The target is a UPF0223 family protein from Acholeplasmatales: MKNKNYDIDFELFTVEEVVKIVGFFKLIEDAKTKRIDKDLLIRKYKEYRSIINSIALEKKYDRMLYEKSGVSIYHTIKNLH

The starting nanobody, numbered sequentially along its chain: EVQLVESGGGLVQTGGSLRLSCTASGSTSNILWMGWYRQVPGTQYELVAGIRRSGRANYEDSVKGRFTISRDNAKNTLYLQMNSLKPEDTGMYYCAGLLRSTFELSWGQGTQVTVSS

This is the structural model for those sequences.
Amino acid sequence: MKNKNYDIDFELFTVEEVVKIVGFFKLIEDAKTKRIDKDLLIRKYKEYRSIINSIALEKKYDRMLYEKSGVSIYHTIKNLH
Amino acid sequence: EVQLVESGGGLVQTGGSLRLSCTASGSTSNILWMGWYRQVPGTQYELVAGIRRSGRANYEDSVKGRFTISRDNAKNTLYLQMNSLKPEDTGMYYCAGLLRSTFELSWGQGTQVTVSS
């Protein structure tokens, strides 16, 4: 499979916001193979949602991340208990 | 990979001017955004100014009207024109580039700017 970059609507966000969005994506990807503090993941998820501020973009990026890395943000967050 | 090299720092009196340069090399088509950060020793890095590939620029409030960021895409060079310098502008200035492939910042080594009163 060809390596894929993140597909982010860069022009909608400040650089600081983009760094936070990608940091969250990497945290979700890391949760696949590493033990991640549940409270940290929840806090970063809330931060991510406040930045995105769009259910449509959340669905788009969940699909994008699944295609890139085989992980689902929704699944990862729902399975924290 | 991208390498960033800063130049143009120095010592200048209050009210003076300096022009910083940052030349990018390597996979420069991978750079979406470039910017200047500064740090006073013992403090956090502060974004001073940034510019997108489109030419859209943003500035920290304390430098608006005094600093101008610009970009020469043919030379892969970022500039920061700093006018009306104040002692509080003293610090180490770093060039940074946001990479398309990772959306991570690549950093230069920094250039010192010292503004005497």
């Amino acid at each position: 499979m060809k390596n894929k970059n993140y597909d982010i609507d860069f022009e909608l966000f400040t650089v600081e916001e983009v760094v936070k969005i990608v940091g969250f994506f990497k945290l979700i990807e890391d949760a696949k193979t590493k033990r991640i503090d549940k409270d940290l993941l929840i806090r970063k998820y809330k931060e991510y949602r406040s930045i995105i501020n769009s259910i449509a973009l959340e669905k788009k990026y969940d699909r994008m991340l699944y295609e890139k890395s085989g992980v689902s943000i929704y699944h990862t967050i729902k399975n924290l208990h | 990979e991208v390498q960033l090299v800063e130049s143009g720092g120095g010592l200048v009196q209050t009210g003076g001017s300096l022009r910083l340069s940052c030349t990018a090399s390597g996979s420069t088509s991978n750079i979406l955004w470039m910017g200047w950060y500064r740090q006073v020793p013992g403090t956090q890095y502060e974004l001073v100014a940034g510019i997108r590939r489109s030419g859209r620029a943003n500035y920290e409030d304390s430098v608006k009207g005094r600093f101008t960021i610009s970009r020469d895409n043919a030379k892969n060079t970022l500039y920061l024109q700093m006018n009306s310098l104040k002692p509080e502008d003293t610090g180490m200035y770093y060039c940074a580039g946001l990479l398309r492939s990772t959306f991570e910042l690549s950093w230069g080594q920094g250039t010192q700017v010292t503004v005497s009163s």

All structures and binding changes described here were predicted by computation, and none was measured.

## Variant 1

F103L was predicted to bind worse than the starting design. The binder's Phe103, in CDR3, had rested against a hydrophobic patch formed by the target's Tyr6, Ile8, Phe10, Val18 and Val22. The variant could not be placed reliably, but leucine may be too small to cover that surface.

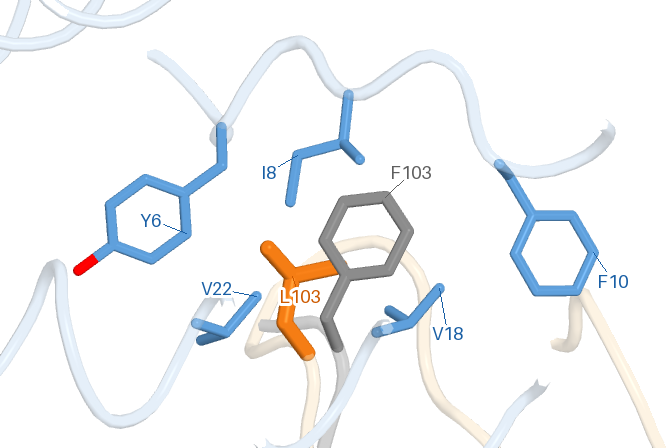
F103L on the earlier pose near target Tyr6, Ile8, Phe10, Val18 and Val22, with the old side chain gray, the new one orange and target residues blue. Only one of the repeated predictions is pictured each time, with dashes for its possible hydrogen bonds; some don't hold up in repeat predictions, and the text doesn't count them.

## Variant 2

R52S/F103K also scored below the starting design. In CDR2, Arg52 had touched the target's Phe10, formed a salt bridge with Glu11 and hydrogen-bonded to the Phe13 backbone. Serine probably lacked that reach, while lysine at 103 brought charge to a greasy patch. With no dependable pose, either could have been responsible.

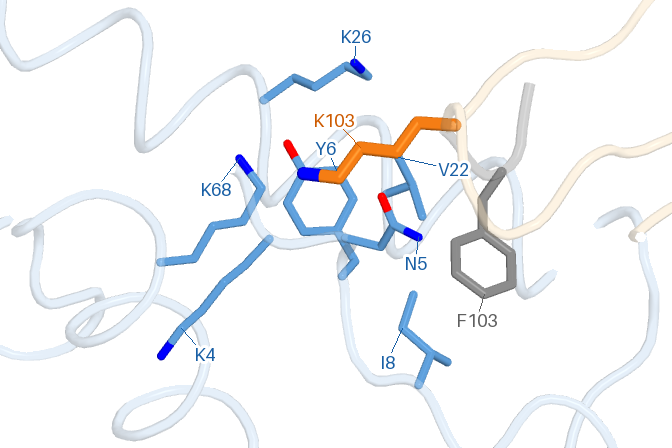
F103K overlaid on the earlier pose, near target Tyr6, Ile8, Val22 and Lys26.

## Variant 3

The calculation disfavored S101L/F103L/E104Q and left its binding mode uncertain. The binder's Ser101 had only grazed the target's Asn5, but Glu104 had formed a salt bridge with target Lys26, which neutral glutamine cannot do. F103L had already scored poorly alone, so the other mutations were hard to judge.

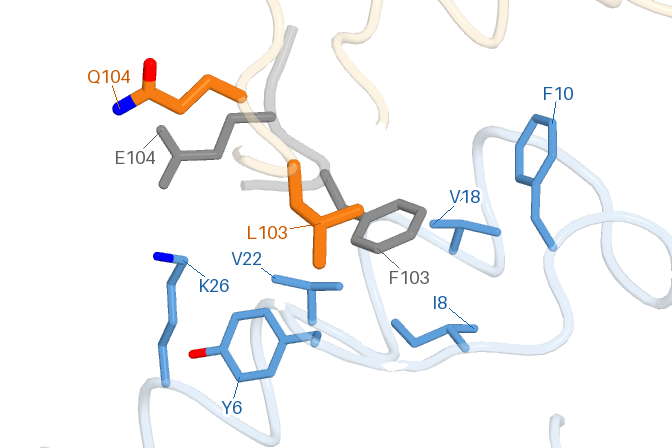
F103L/E104Q on the earlier pose, with target Tyr6, Phe10, Val22 and Lys26.

## Variant 4

W33F/S101N was predicted to impair binding. Trp33 in CDR1 had leaned on the target's Val15, and a smaller ring may have covered it less well. No trustworthy pose emerged to separate this from the CDR3 mutation.

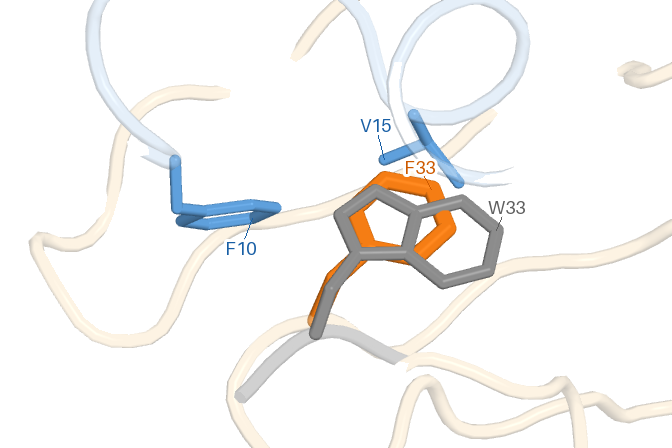
W33F beside target Phe10 and Val15.

## Variant 5

S101G/F103Y scored above the starting design and became the current lead. The binder's Tyr103 covered the same patch as phenylalanine. Where Ser101 had brushed the target's Asn5, Gly101 made a backbone-to-backbone hydrogen bond with target Tyr6. Glycine's flexibility may have let the loop settle there, though the two mutations were tested together.

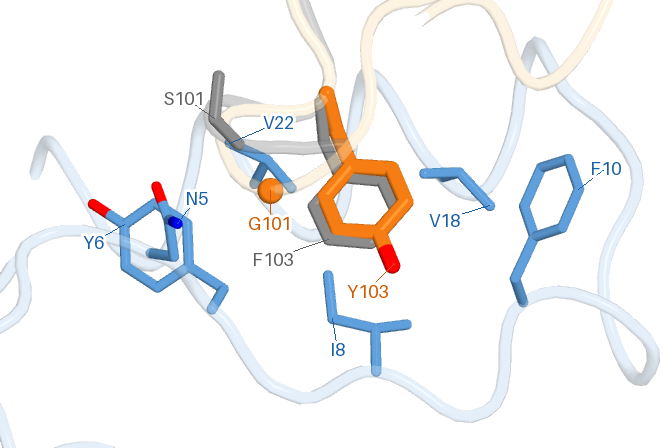
S101G/F103Y with target Asn5, Tyr6, Ile8, Phe10, Val18 and Val22.

## Variant 6

With L32M/G101P/T102G, the modelled interface deteriorated sharply and had no well-defined arrangement. Leu32 in CDR1 had contacted the target's Phe10, while binder Thr102 had only skimmed the surface. Proline is rigid and has no backbone NH, so it may have disrupted position 101's bond to target Tyr6.

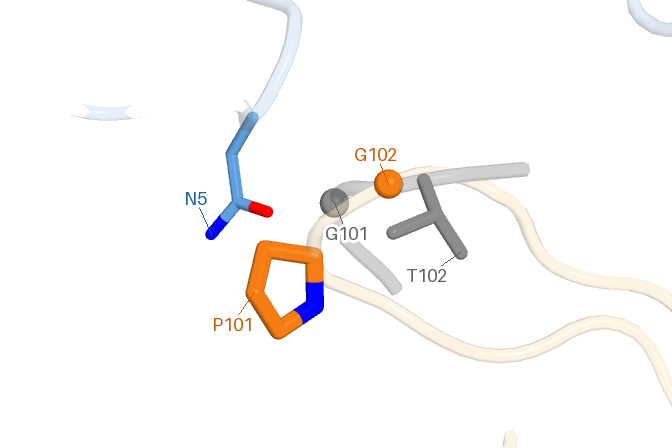
G101P/T102G superimposed on the earlier pose, near target Asn5.

## Variant 7

W33D/L98P was strongly disfavored by the calculation. The binder's Trp33 and CDR3 residue Leu98 had both touched the target's Val15, and Leu98 also met Phe10. No reliable pose was found, but aspartate suits such a nonpolar surface poorly, and proline could have distorted the loop.

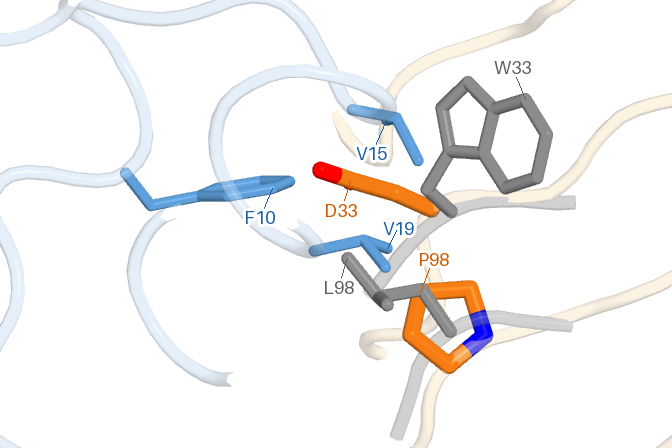
W33D/L98P on the earlier pose, facing target Phe10, Val15 and Val19.

## Variant 8

L98M was predicted to improve binding and became the current lead. Methionine kept leucine's contacts with the target's Phe10 and Val15 and extended to Val18, while the binder's framework Leu47 gained contact with target Glu16. A longer, unbranched side chain apparently fitted this hydrophobic surface better.

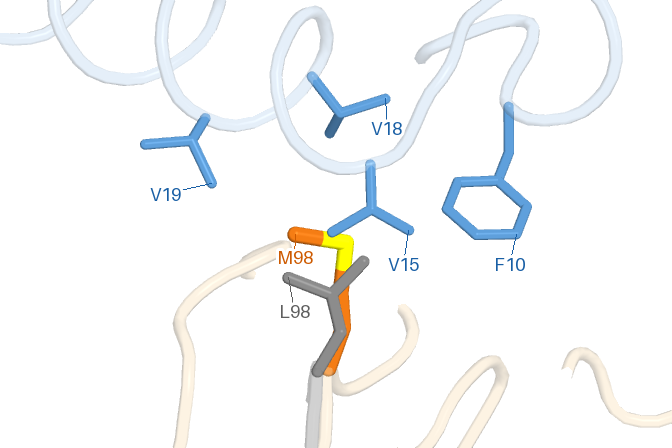
L98M among target Phe10, Val15, Val18 and Val19.

## Variant 9

R52F/M98S/G101F scored far below the current lead and could not be positioned with confidence. Phenylalanine cannot reproduce Arg52's polar bonds to the target's Glu11 and Phe13, and serine offers little of Met98's hydrophobic surface. A ring at 101 may also have crowded the loop against target Tyr6.

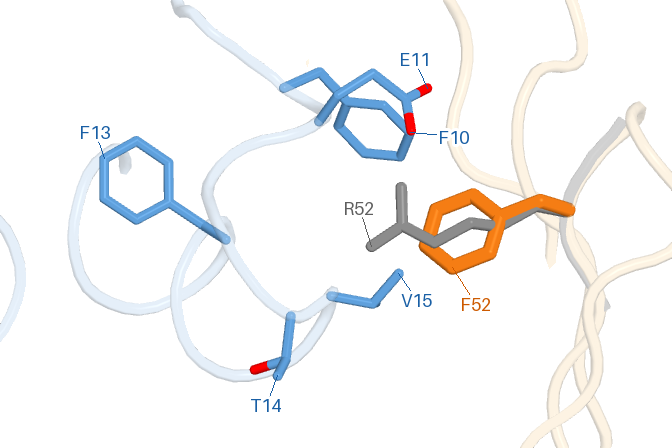
R52F laid over the earlier pose, near target Phe10, Glu11 and Phe13.

## Variant 10

Y103N was predicted to bind much worse. In the current lead, Tyr103 lay against the target's Tyr6, Ile8, Phe10 and Val18 and hydrogen-bonded to the Ile8 backbone. The variant adopted a different pose, with Asn103 retaining only Ile8, through packing and a backbone-to-backbone hydrogen bond. This suggested that the aromatic ring anchored the binder.

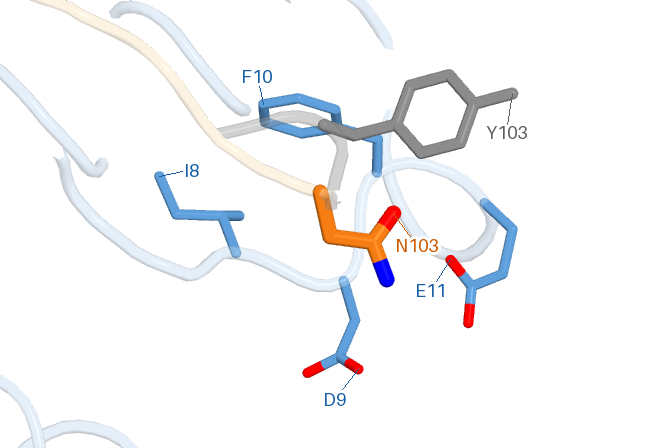
Y103N with the old binder laid onto the new pose, beside target Ile8, Asp9, Phe10 and Glu11.

## Variant 11

The calculation heavily disfavored M98L/G101S. These reversions removed the residues that had reached the target's Val18 and bonded to its Tyr6 backbone, and the pose became uncertain. Only F103Y now differed from the start, suggesting that tyrosine alone could not sustain the earlier gains.

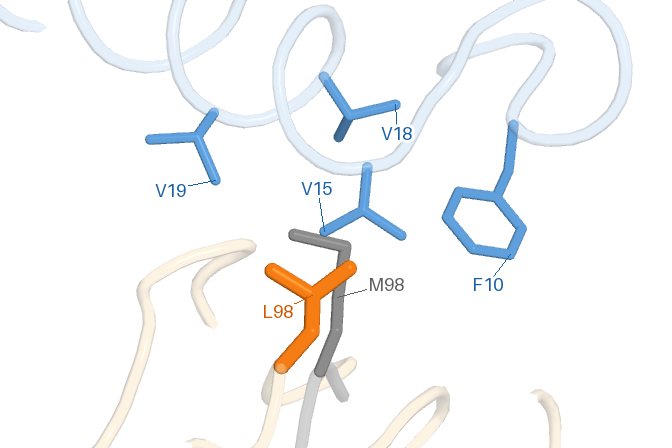
M98L next to target Phe10, Val15, Val18 and Val19.

## Variant 12

R52H/Y103F/E104Q scored far below the current lead, with no credible placement. Histidine is shorter than arginine and mostly neutral, which likely weakened the pairing with the target's Glu11. Phenylalanine lacks Tyr103's hydroxyl, and glutamine gave up the charge of Glu104, which had engaged target Asn3 and Lys26. Their separate effects were unresolved.

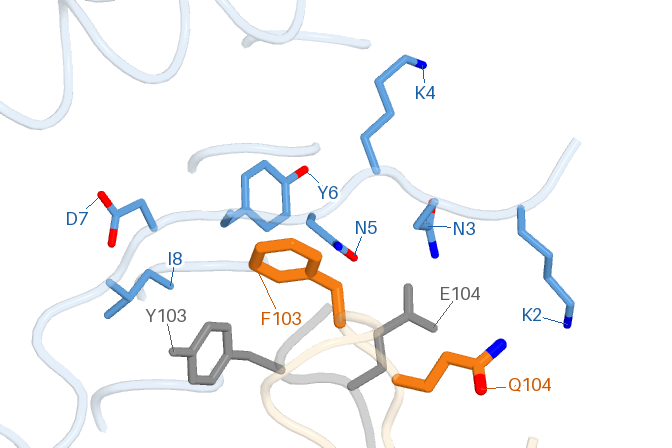
Y103F/E104Q on the earlier pose, along target residues Lys2 to Ile8.

## Variant 13

R52K/L105G was predicted to impair binding severely. Lysine preserved the positive charge of the binder's Arg52, whereas glycine removed the CDR3 side chain that had touched the target's Val19. The lost packing was a plausible cause, but no dependable pose was available to check it.

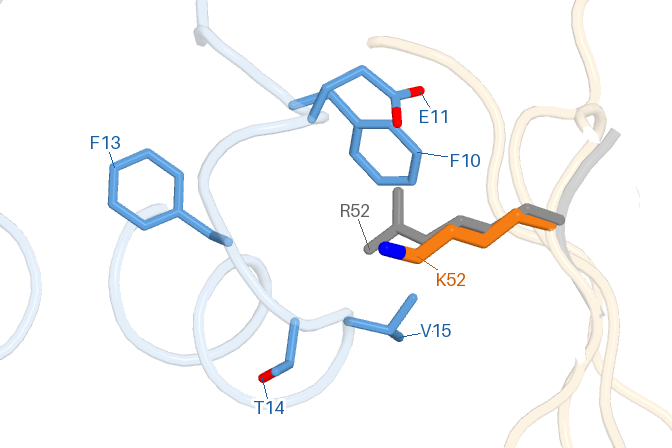
R52K overlaid on the earlier pose, by target Phe10, Glu11 and Phe13.

## Variant 14

The modelled interface improved with E104D/L105R, which became the current lead. The binder's Asp104 kept the salt bridge with the target's Lys26 but lost the hydrogen bond to Asn3. Arg105 preserved leucine's contact with target Val19 and added a salt bridge with Glu16. Arginine's hydrocarbon stem and charged tip seemed to suit this mixed surface, although its contribution was not isolated.

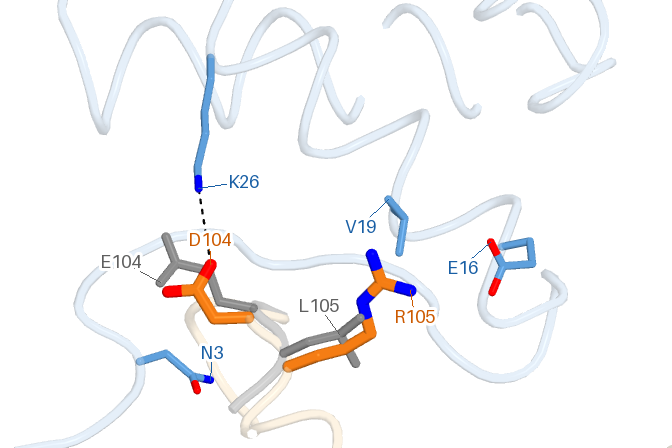
E104D/L105R with target Asn3, Glu16, Val19 and Lys26.

## Variant 15

G101N/Y103F scored about level with the current lead and was not kept. The binder's Asn101 maintained the backbone bond to the target's Tyr6 and touched Asn5. Phe103 covered the same patch as tyrosine but lost the hydrogen bond to target Ile8. The ring seemed to matter more than the hydroxyl, unless the mutations offset each other.

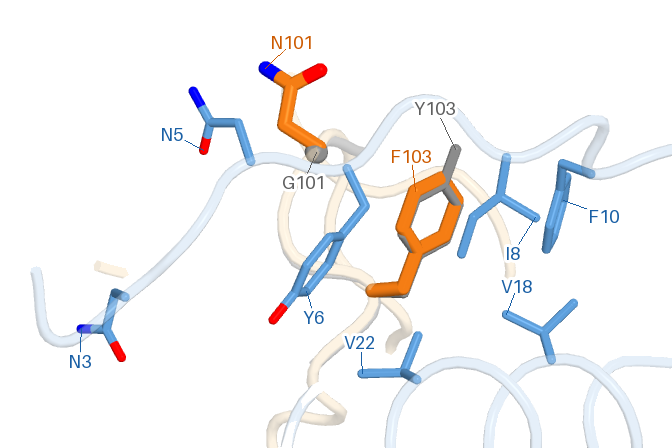
G101N/Y103F near target Asn5, Tyr6, Ile8, Phe10, Val18 and Val22.

## Variant 16

R52K left predicted binding essentially unchanged, so the current lead stayed. Lysine lost arginine's salt bridge with the target's Glu11, kept its Phe10 and Phe13 contacts and added a hydrogen bond to the Phe10 backbone. The binder's Ser54 now hydrogen-bonded to Glu11, perhaps compensating. This pointed to L105G as the likelier problem in variant 13.

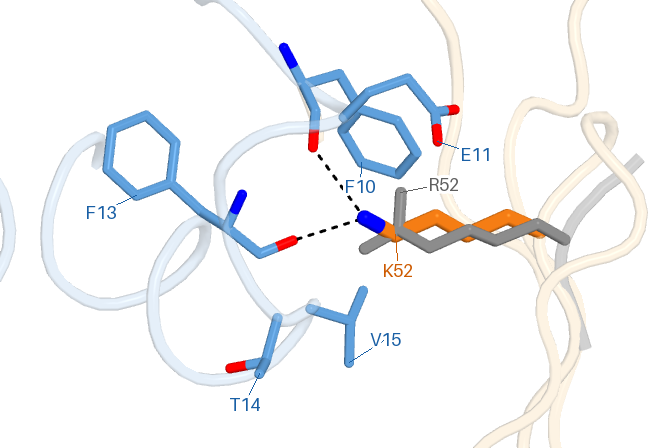
R52K beside target Phe10, Glu11 and Phe13.

## Variant 17

R52K/A57I/D104E was favored by the calculation and became the current lead. The binder's Lys52 and Ser54 repeated their contacts from variant 16, while Glu104 regained the target's Asn3 and still paired with Lys26. Neither alanine nor isoleucine at 57 in CDR2 touched the target consistently, so the contacts explained no role for that mutation. Since R52K alone was neutral, the gain presumably involved A57I, D104E or the combination.

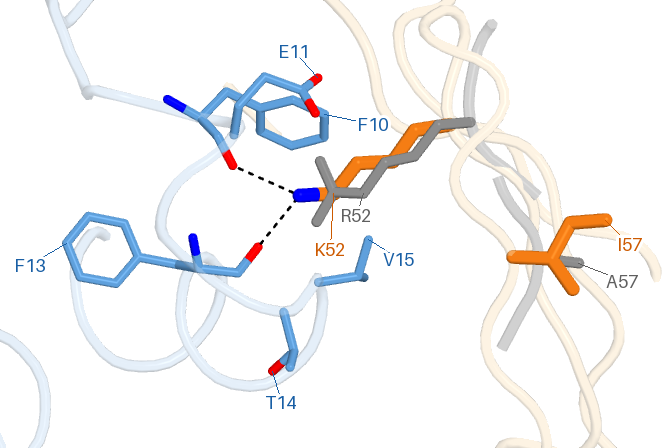
R52K/A57I with target Phe10, Glu11, Phe13, Thr14 and Val15.

## What this target wants

Variant 17 was the best design overall, carrying R52K/A57I/L98M/S101G/F103Y/L105R. It was predicted to bind far better than the start, with a confidently modelled interface.

Final sequence: EVQLVESGGGLVQTGGSLRLSCTASGSTSNILWMGWYRQVPGTQYELVAGIKRSGRINYEDSVKGRFTISRDNAKNTLYLQMNSLKPEDTGMYYCAGMLRGTYERSWGQGTQVTVSS

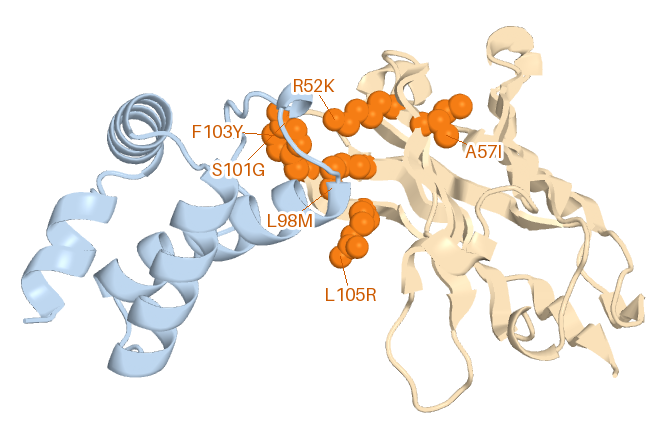
The final complex, with the target pale blue, the binder pale orange and side chains that differ from the start as orange spheres.

The predictions favored hydrophobic coverage of the target's Tyr6, Ile8, Phe10, Val15, Val18 and Val22. On the binder, that meant tyrosine or phenylalanine at 103 and methionine at 98, supported by Leu32 and Trp33. Glycine at 101 allowed a backbone bond to target Tyr6, as did asparagine in one variant.

Around this core, they favored arginine or lysine at binder position 52 to reach the target's Phe13 backbone, and an acidic residue at 104 opposite target Lys26. Position 105 suited a side chain long enough to touch target Val19. Arginine did so in the final model, though without its earlier salt bridge to Glu16.

The calculations argued against non-aromatic residues at 103. With less certainty, because these mutations came in groups, they also disfavored proline in CDR3, small polar residues at 33 or 98, loss of charge at 52 or 104, and glycine at 105.